# Shaping a nanobody for a DjlA N-terminal domain protein

A helical surface that sets carboxylates beside methionine and aromatic side chains poses two problems. A binder must cover the greasy part closely while giving the charged groups partners to replace the water they lose. Our site, on a co-chaperone DjlA N-terminal domain-containing protein from unclassified Synechococcaceae, is such a surface. All structures and binding effects here are computed, and none has been measured.

Target sequence: MITYEELTSEQRHLYLQALVAVARADGAIDEAETAFLADIAVGCGVDEATLAGLLKGEAIDPSQFPPLRGEVGALILRDAAAMAVINNDFTEGEEALIKAMGSALGFAADEVEEFLNWGFMGMQWQKMAVRLIEQYA

Starting nanobody: DVQLQASGGGSVQAGGSLRLSCVASQNISDDNMMGWYRQVPGSQRERVALIMNDLTYYAGSVEGRFTISRDNAKNSIYLQMNNLKPEDSAVYYCRASVDPSYWGQGTQVTVSS

Folding the sequences together gives this model.
Amino acid sequence: MITYEELTSEQRHLYLQALVAVARADGAIDEAETAFLADIAVGCGVDEATLAGLLKGEAIDPSQFPPLRGEVGALILRDAAAMAVINNDFTEGEEALIKAMGSALGFAADEVEEFLNWGFMGMQWQKMAVRLIEQYA
Amino acid sequence: DVQLQASGGGSVQAGGSLRLSCVASQNISDDNMMGWYRQVPGSQRERVALIMNDLTYYAGSVEGRFTISRDNAKNSIYLQMNNLKPEDSAVYYCRASVDPSYWGQGTQVTVSS
């Protein structure tokens, strides 16, 4: 599986732009989302000034993503879905944004649906963990 | 290439129940995502329920009323629909990640007030 270390600098920047766009899709970005983005930026070798610029700047229009169908585009869509579920609140706005990004990246709607469904099942996995603990309350 | 055939639709009064069936042409592994979608004319298909292994997902509008289940011996998934409402009226489709572009004909559900 492709890793962050295998992305070009341009691809790492685009990857972060995608995640920031999803994090901002429902309005204000929260501390959990900010911490997650900061950790990813470190892993990608993107400095704090660059990340701060992305967080304060105009969000990327999803239609402007370049064609990247393949492992890089798949990584972007998978982690965009992961960002969307971070607060157990996968919204219609986030879903629409991920669909638009997937189309621009060159994925068919049915292919993008697989990444969205993975995200929804991830939410169920997290809810199951909560219930496992609560049964001992 | 896996073919899926949905059936069990029909007309029912609000508050009623229906059970939809989806039969696959061959065995589909439990770790393959399967699910039910629905479509009202003029709208995009809506995700209703998903199943993979022991995990299930339901759209908020149907949670608590609908139950998805799997019977591997029959290569089938089901959707038990209880306490049906007029807004549940749609053509229902089943789908599997093994062949994600295959939708089939679907089965019509009509719920009258």

Numbering is sequential along each chain. At the start, the nanobody's Y37, R47, R95, S97 and W103 make polar contacts among the target's E95, D110, E113, E114 and N117. Its M33, L50, L55 and Y57 cover the stretch from target N117 to M128.

Every change is in the nanobody, and each step is compared with the parent sequence, the best design up to that point.

## Y57R/S97L

Y57R/S97L is predicted to be very harmful, leaving no reliable binding pose. In the parent sequence, Y57 in CDR2 rests on target F120 and Q124, while S97 in CDR3 hydrogen-bonds to target E114. Losing the ring or the hydroxyl could be responsible. Neither change is kept.

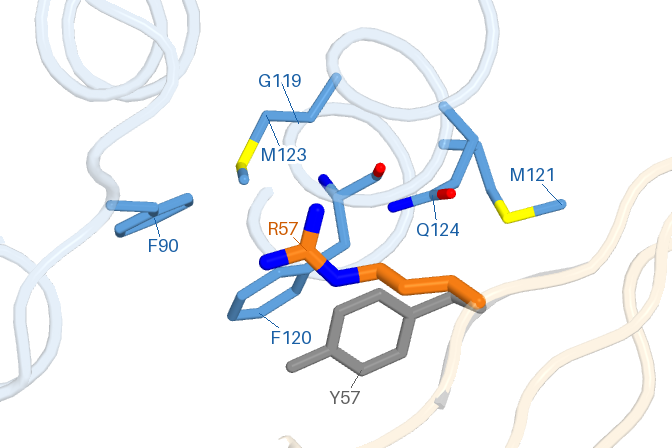
Y57R overlaid on the parent pose near target F120 and Q124, with the old side chain gray, the new orange and target residues blue. In every panel, a dashed line is a polar contact in that particular model; the text counts only contacts that most of the models share.

## M52Q/D99N

With M52Q/D99N, predicted affinity rises, and both changes are carried forward. Position 52 in CDR2 only grazes target M121 before and after, and position 99 in CDR3 has no lasting contact. The nanobody's R95, however, gains a salt bridge to target D110. Removing a negative charge near an acidic surface may help.

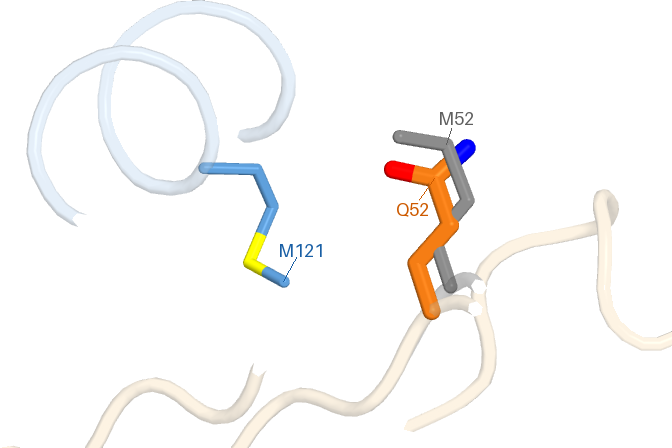
M52Q beside target M121.

## Q52W/L55Y

Q52W/L55Y makes the modelled interaction much weaker and is dropped. In CDR2, W52 now presses against target M121, and Y55 covers target W125 and M128 as leucine did. These contacts do not explain the loss, though the rings may be too bulky.

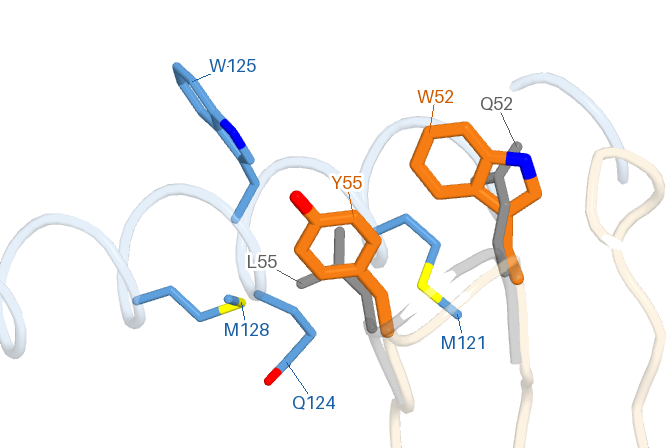
Q52W/L55Y with target M121, W125 and M128.

## L55A/T56R

The L55A/T56R variant is expected to be a weaker binder, so the parent sequence stays. Alanine no longer reaches target W125 and M128 and merely brushes M121. Position 56 stays marginal to target M121 and Q124, making lost hydrophobic cover the likelier cause.

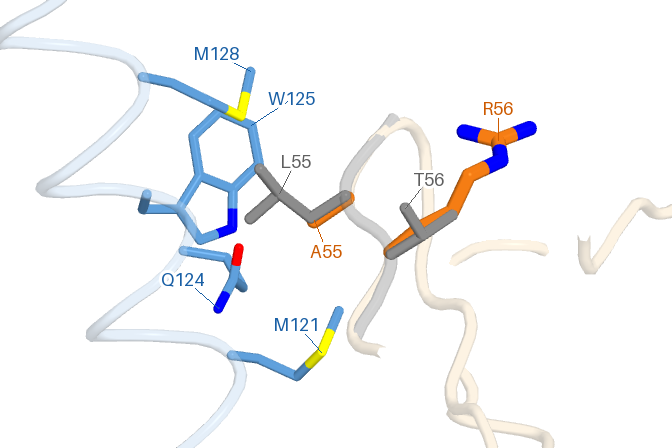
L55A/T56R near target M121, Q124, W125 and M128.

## M33I/S97D/V98I

M33I/S97D/V98I is predicted to be helpful and becomes the parent sequence. In CDR1, I33 adds target W118 to methionine's contacts with N117 and M121. D97 trades serine's hydrogen bond to target E114 for one to N117, and I98 just reaches E114. The nanobody's Q52 also settles against target M121.

These gains apparently outweigh two costs: D97 lies against the like-charged target E114, and the nanobody's R95 loses its salt bridge to that glutamate.

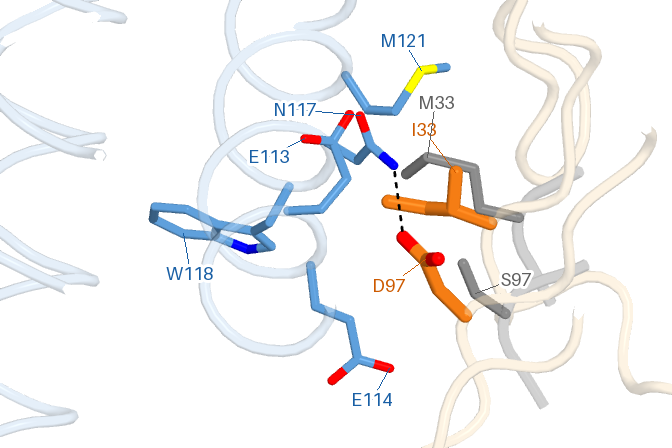
M33I and S97D with target E114, N117, W118 and M121.

## D97Q/S101Y

D97Q/S101Y is predicted to be harmless but no improvement, and is not adopted. Q97 removes the charge conflict, keeps the hydrogen bond to target N117 and adds one to the E114 backbone. Y101 in CDR3 leans on target D110, which serine hardly reached, and framework W103 packs there too. Extra contacts do not guarantee a predicted gain.

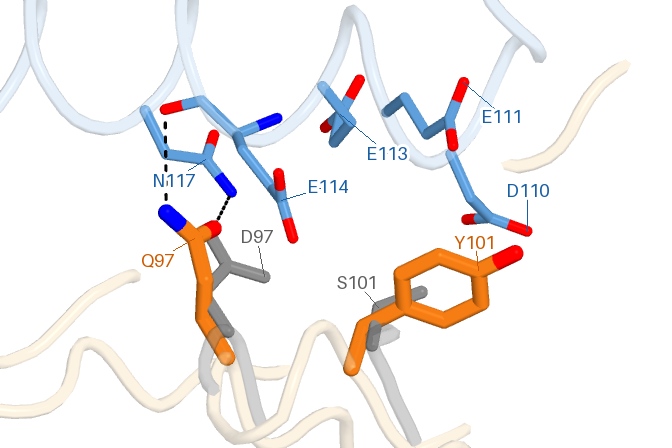
D97Q/S101Y near target D110, E114 and N117.

## L50N/Y57L/I98K

By the model, L50N/Y57L/I98K is far less likely to bind, with no dependable pose, and is discarded. L50 in CDR2 normally lies on target N117 and M121, Y57 covers F120 and Q124, and I98 skims E114. Making position 50 polar and removing the neighboring ring plausibly disrupts the hydrophobic contact.

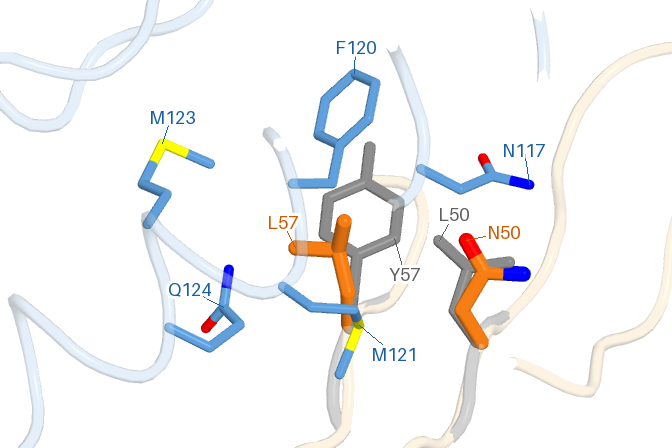
L50N and Y57L superimposed on the parent pose near target N117, F120, M121 and Q124.

## D97W/N99E

Predicted affinity falls sharply with D97W/N99E, which is rejected. W97 lies on target E114 and N117 without aspartate's hydrogen bond, and E99 loses asparagine's faint contact with E114. The nanobody's R95 also gives up the target's D110 backbone and E113, while Q52 loosens from M121. Bulk, added charge at 99, or both may disturb the fit.

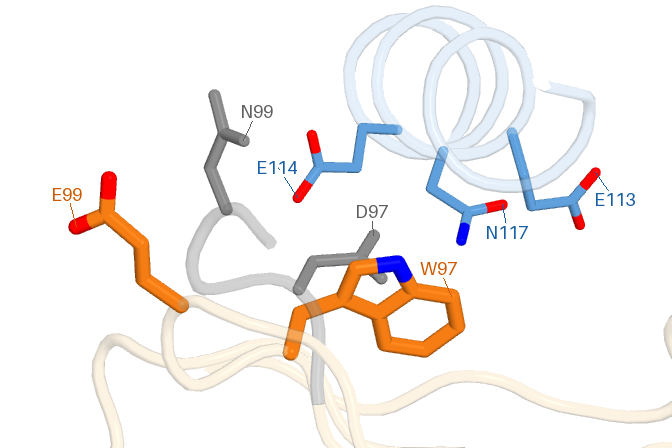
D97W/N99E with target E113, E114 and N117.

## T56L/Y57E/N99F

T56L/Y57E/N99F weakens the modelled interaction and is set aside. L56 remains peripheral, while E57 still meets target F120 and now hydrogen-bonds to Q124. F99 moves onto target E114, which also bonds to the nanobody's S101 backbone. The contacts leave the decline unexplained, although glutamate may replace a ring poorly.

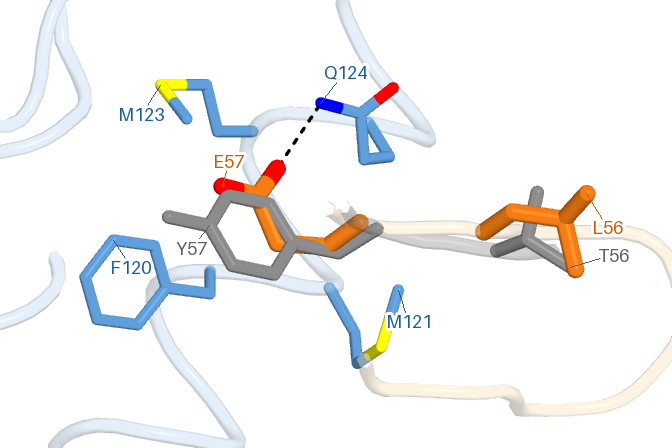
T56L and Y57E beside target F120, M121 and Q124.

## R95N/S101K

R95N/S101K is expected to give a much weaker binder and is not kept. R95 in CDR3 engages both the carboxylate and backbone of target D110 and lies along E113, whereas the shorter, neutral asparagine holds no contact. K101 reaches target D110, but a nearby positive charge apparently cannot replace a well-placed arginine.

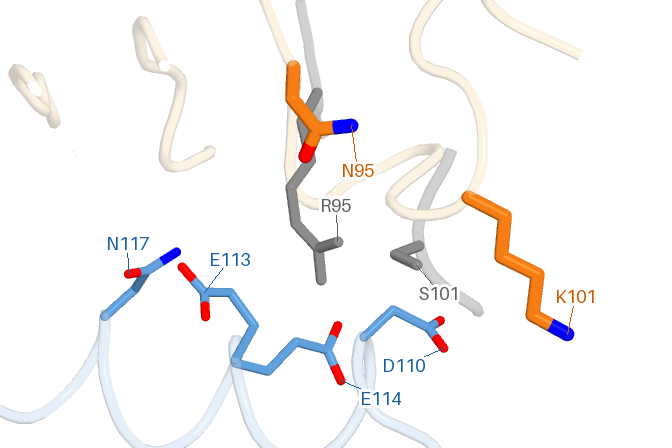
R95N/S101K near target D110, E113 and E114.

## I33M/D97S/N99D

I33M/D97S/N99D, which restores starting residues, lowers predicted affinity, so the parent sequence stands. S97 and R95 regain their bonds to target E114. However, S97 lacks the bond to target N117, M33 misses W118, D99 makes no steady contact, and Q52 eases off M121. This supports the earlier changes as a group.

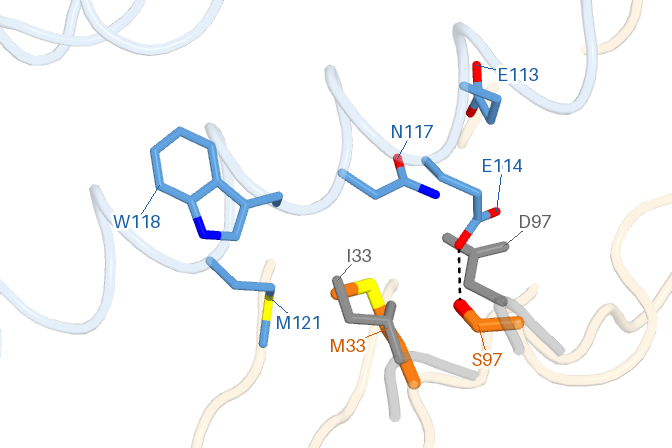
I33M and D97S with target E114, N117, W118 and M121.

## L50H/Q52V/L55V

L50H/Q52V/L55V is predicted to be strongly harmful and is abandoned, with no trustworthy pose emerging. The original CDR2 side chains together cover target N117, M121, Q124, W125 and M128. A polar ring and shorter valines probably fit that surface poorly.

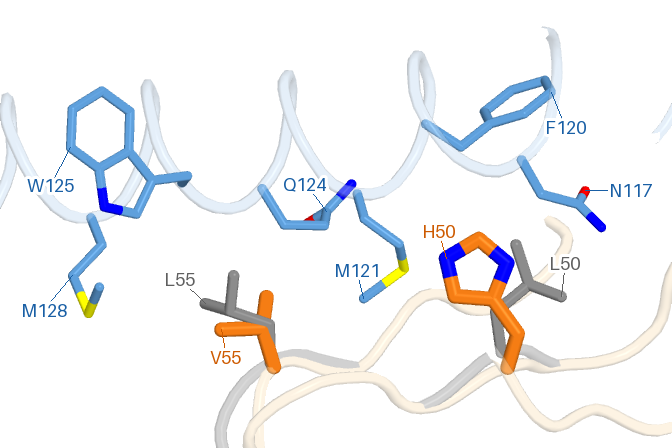
L50H and L55V placed on the parent pose near target N117, M121, W125 and M128.

## I33L/L50G

With I33L/L50G, the nanobody is much less likely to bind, by the model, and its placement is uncertain, so neither change stays. I33 and L50 both lie against target N117 and M121. Leucine at 33 preserves size, but glycine at 50 removes a whole side chain and may leave a cavity.

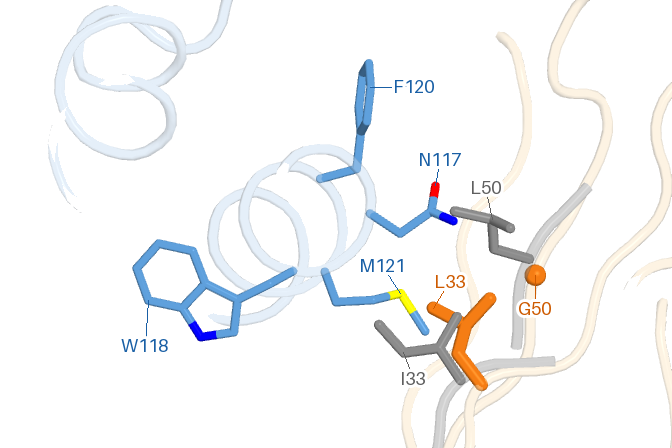
I33L/L50G near target N117, W118 and M121.

## R95Y/N99Y

The modelled interaction gets weaker with R95Y/N99Y, and the pair is dropped. Y95 gives up target D110 and E113 and hydrogen-bonds to N117, while the nanobody's D97 loses its bond there. Y99 still only brushes target E114. A new bond from the nanobody's S101 backbone to E114 seems insufficient to offset the missing salt bridge.

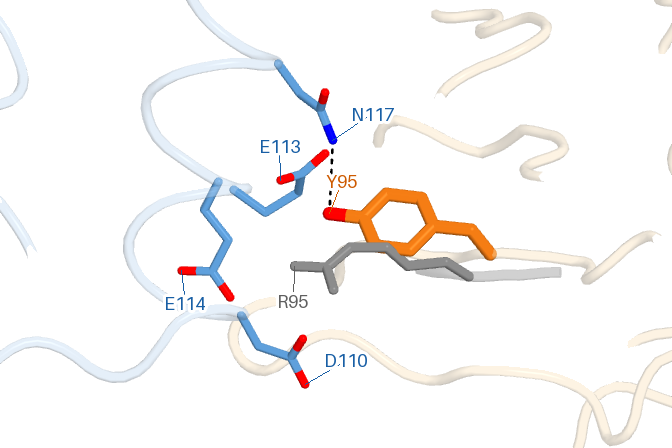
R95Y with target D110, E113 and N117.

## Y57H/S101N

Y57H/S101N is expected to be a stronger binder and becomes the parent sequence. Histidine keeps a ring against target F120 and Q124 and adds a hydrogen bond to Q124. N101 has no stable contact, but neighboring Y102 now rests on target D110 and E114 and hydrogen-bonds to E114. The nanobody's D97 also escapes its charge conflict with E114. The benefit could come from either loop.

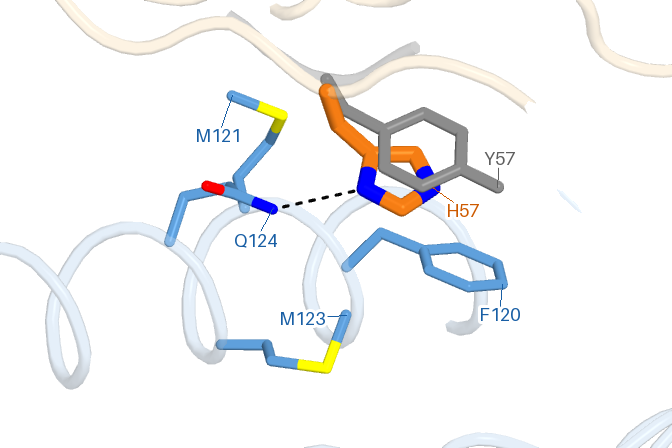
Y57H beside target F120 and Q124.

## I33V/Y102E

I33V/Y102E causes a large fall in predicted affinity and is rejected. The smaller V33 keeps target M121 but loses N117. E102 in CDR3 abandons tyrosine's contacts with target D110 and E114, plausibly through repulsion. Framework W103 also loses its bond to D110, and framework R47 approaches the like-charged target K99.

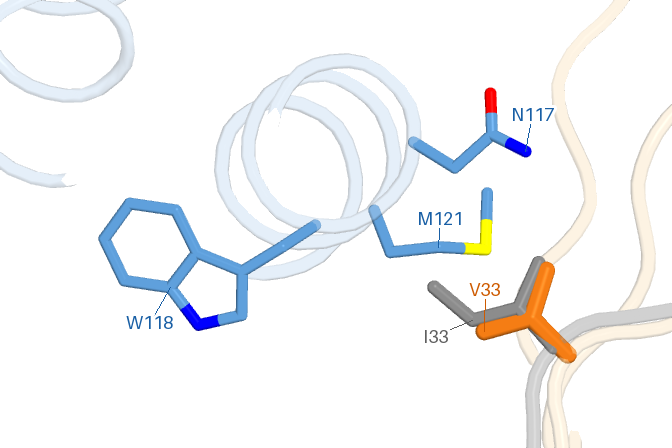
I33V with target N117, W118 and M121.

## L50G/Q52Y

L50G/Q52Y is predicted to be severely harmful, yields no convincing pose and is discarded. In the parent sequence, L50 spans target N117, F120 and M121, with Q52 also on M121. A larger residue at 52 apparently cannot make up for the missing leucine.

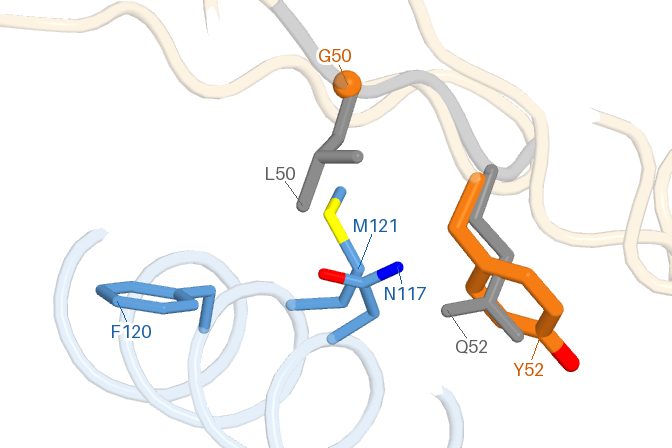
L50G/Q52Y overlaid on the parent pose near target N117, F120 and M121.

## T56D/D97G/Y102F

Predicted affinity drops with T56D/D97G/Y102F, leaving the parent sequence in place. D56 stays peripheral, and G97 loses the hydrogen bond to target N117 and most contact with E114. F102, lacking tyrosine's hydroxyl, no longer holds target D110 or E114, and R95 loses its salt bridge to D110. The polar groups at 97 and 102 may help position CDR3.

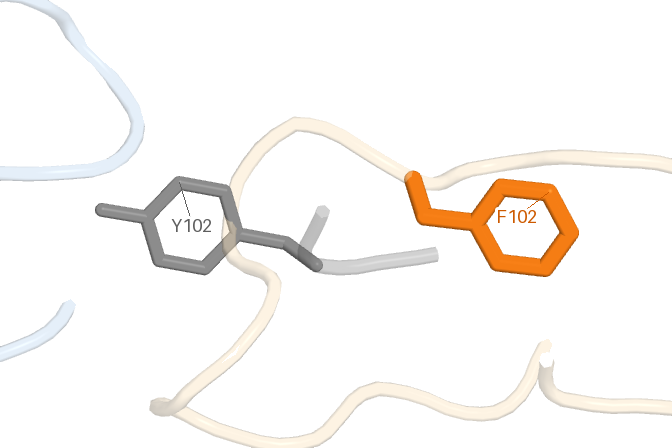
Y102F, with the parent laid onto the new pose and no target residue close enough to draw.

## What this target wants from a binder

The best design carries M33I/M52Q/Y57H/S97D/V98I/D99N/S101N. It is expected to bind much more strongly than the starting nanobody, and its interface is modelled with confidence.

Final nanobody: DVQLQASGGGSVQAGGSLRLSCVASQNISDDNIMGWYRQVPGSQRERVALIQNDLTHYAGSVEGRFTISRDNAKNSIYLQMNNLKPEDSAVYYCRADINPNYWGQGTQVTVSS

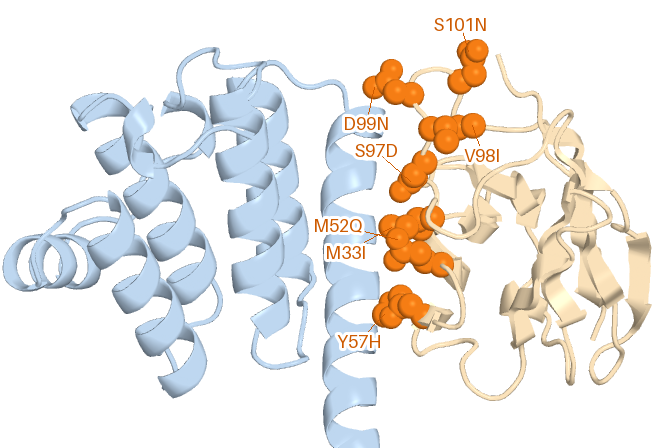
The final complex, with the target pale blue, the nanobody pale orange and changed side chains as orange spheres.

Over the target's hydrophobic stretch, the predictions favor medium-sized aliphatic side chains: I33 and L50 around target M121, and L55 on W125 and M128. Q52 adds packing on M121, while H57 offers a ring to target F120 and a hydrogen bond to Q124.

At the acidic end, they favor precisely placed polar groups. R95 pairs with target D110, Y102 bonds to E114, and position 97 bonds to N117 through aspartate or perhaps glutamine. The framework, never varied, contributes throughout: R47 forms salt bridges with target E95 and E113, Y37 bonds to E113 and N117, and W103 bonds to D110.

The predictions disfavor replacing L50 or R95, shrinking L55, placing large rings at 52, 55 or 97, and putting acids at 99 or 102. Because the changes came in groups, each single-position preference remains an inference.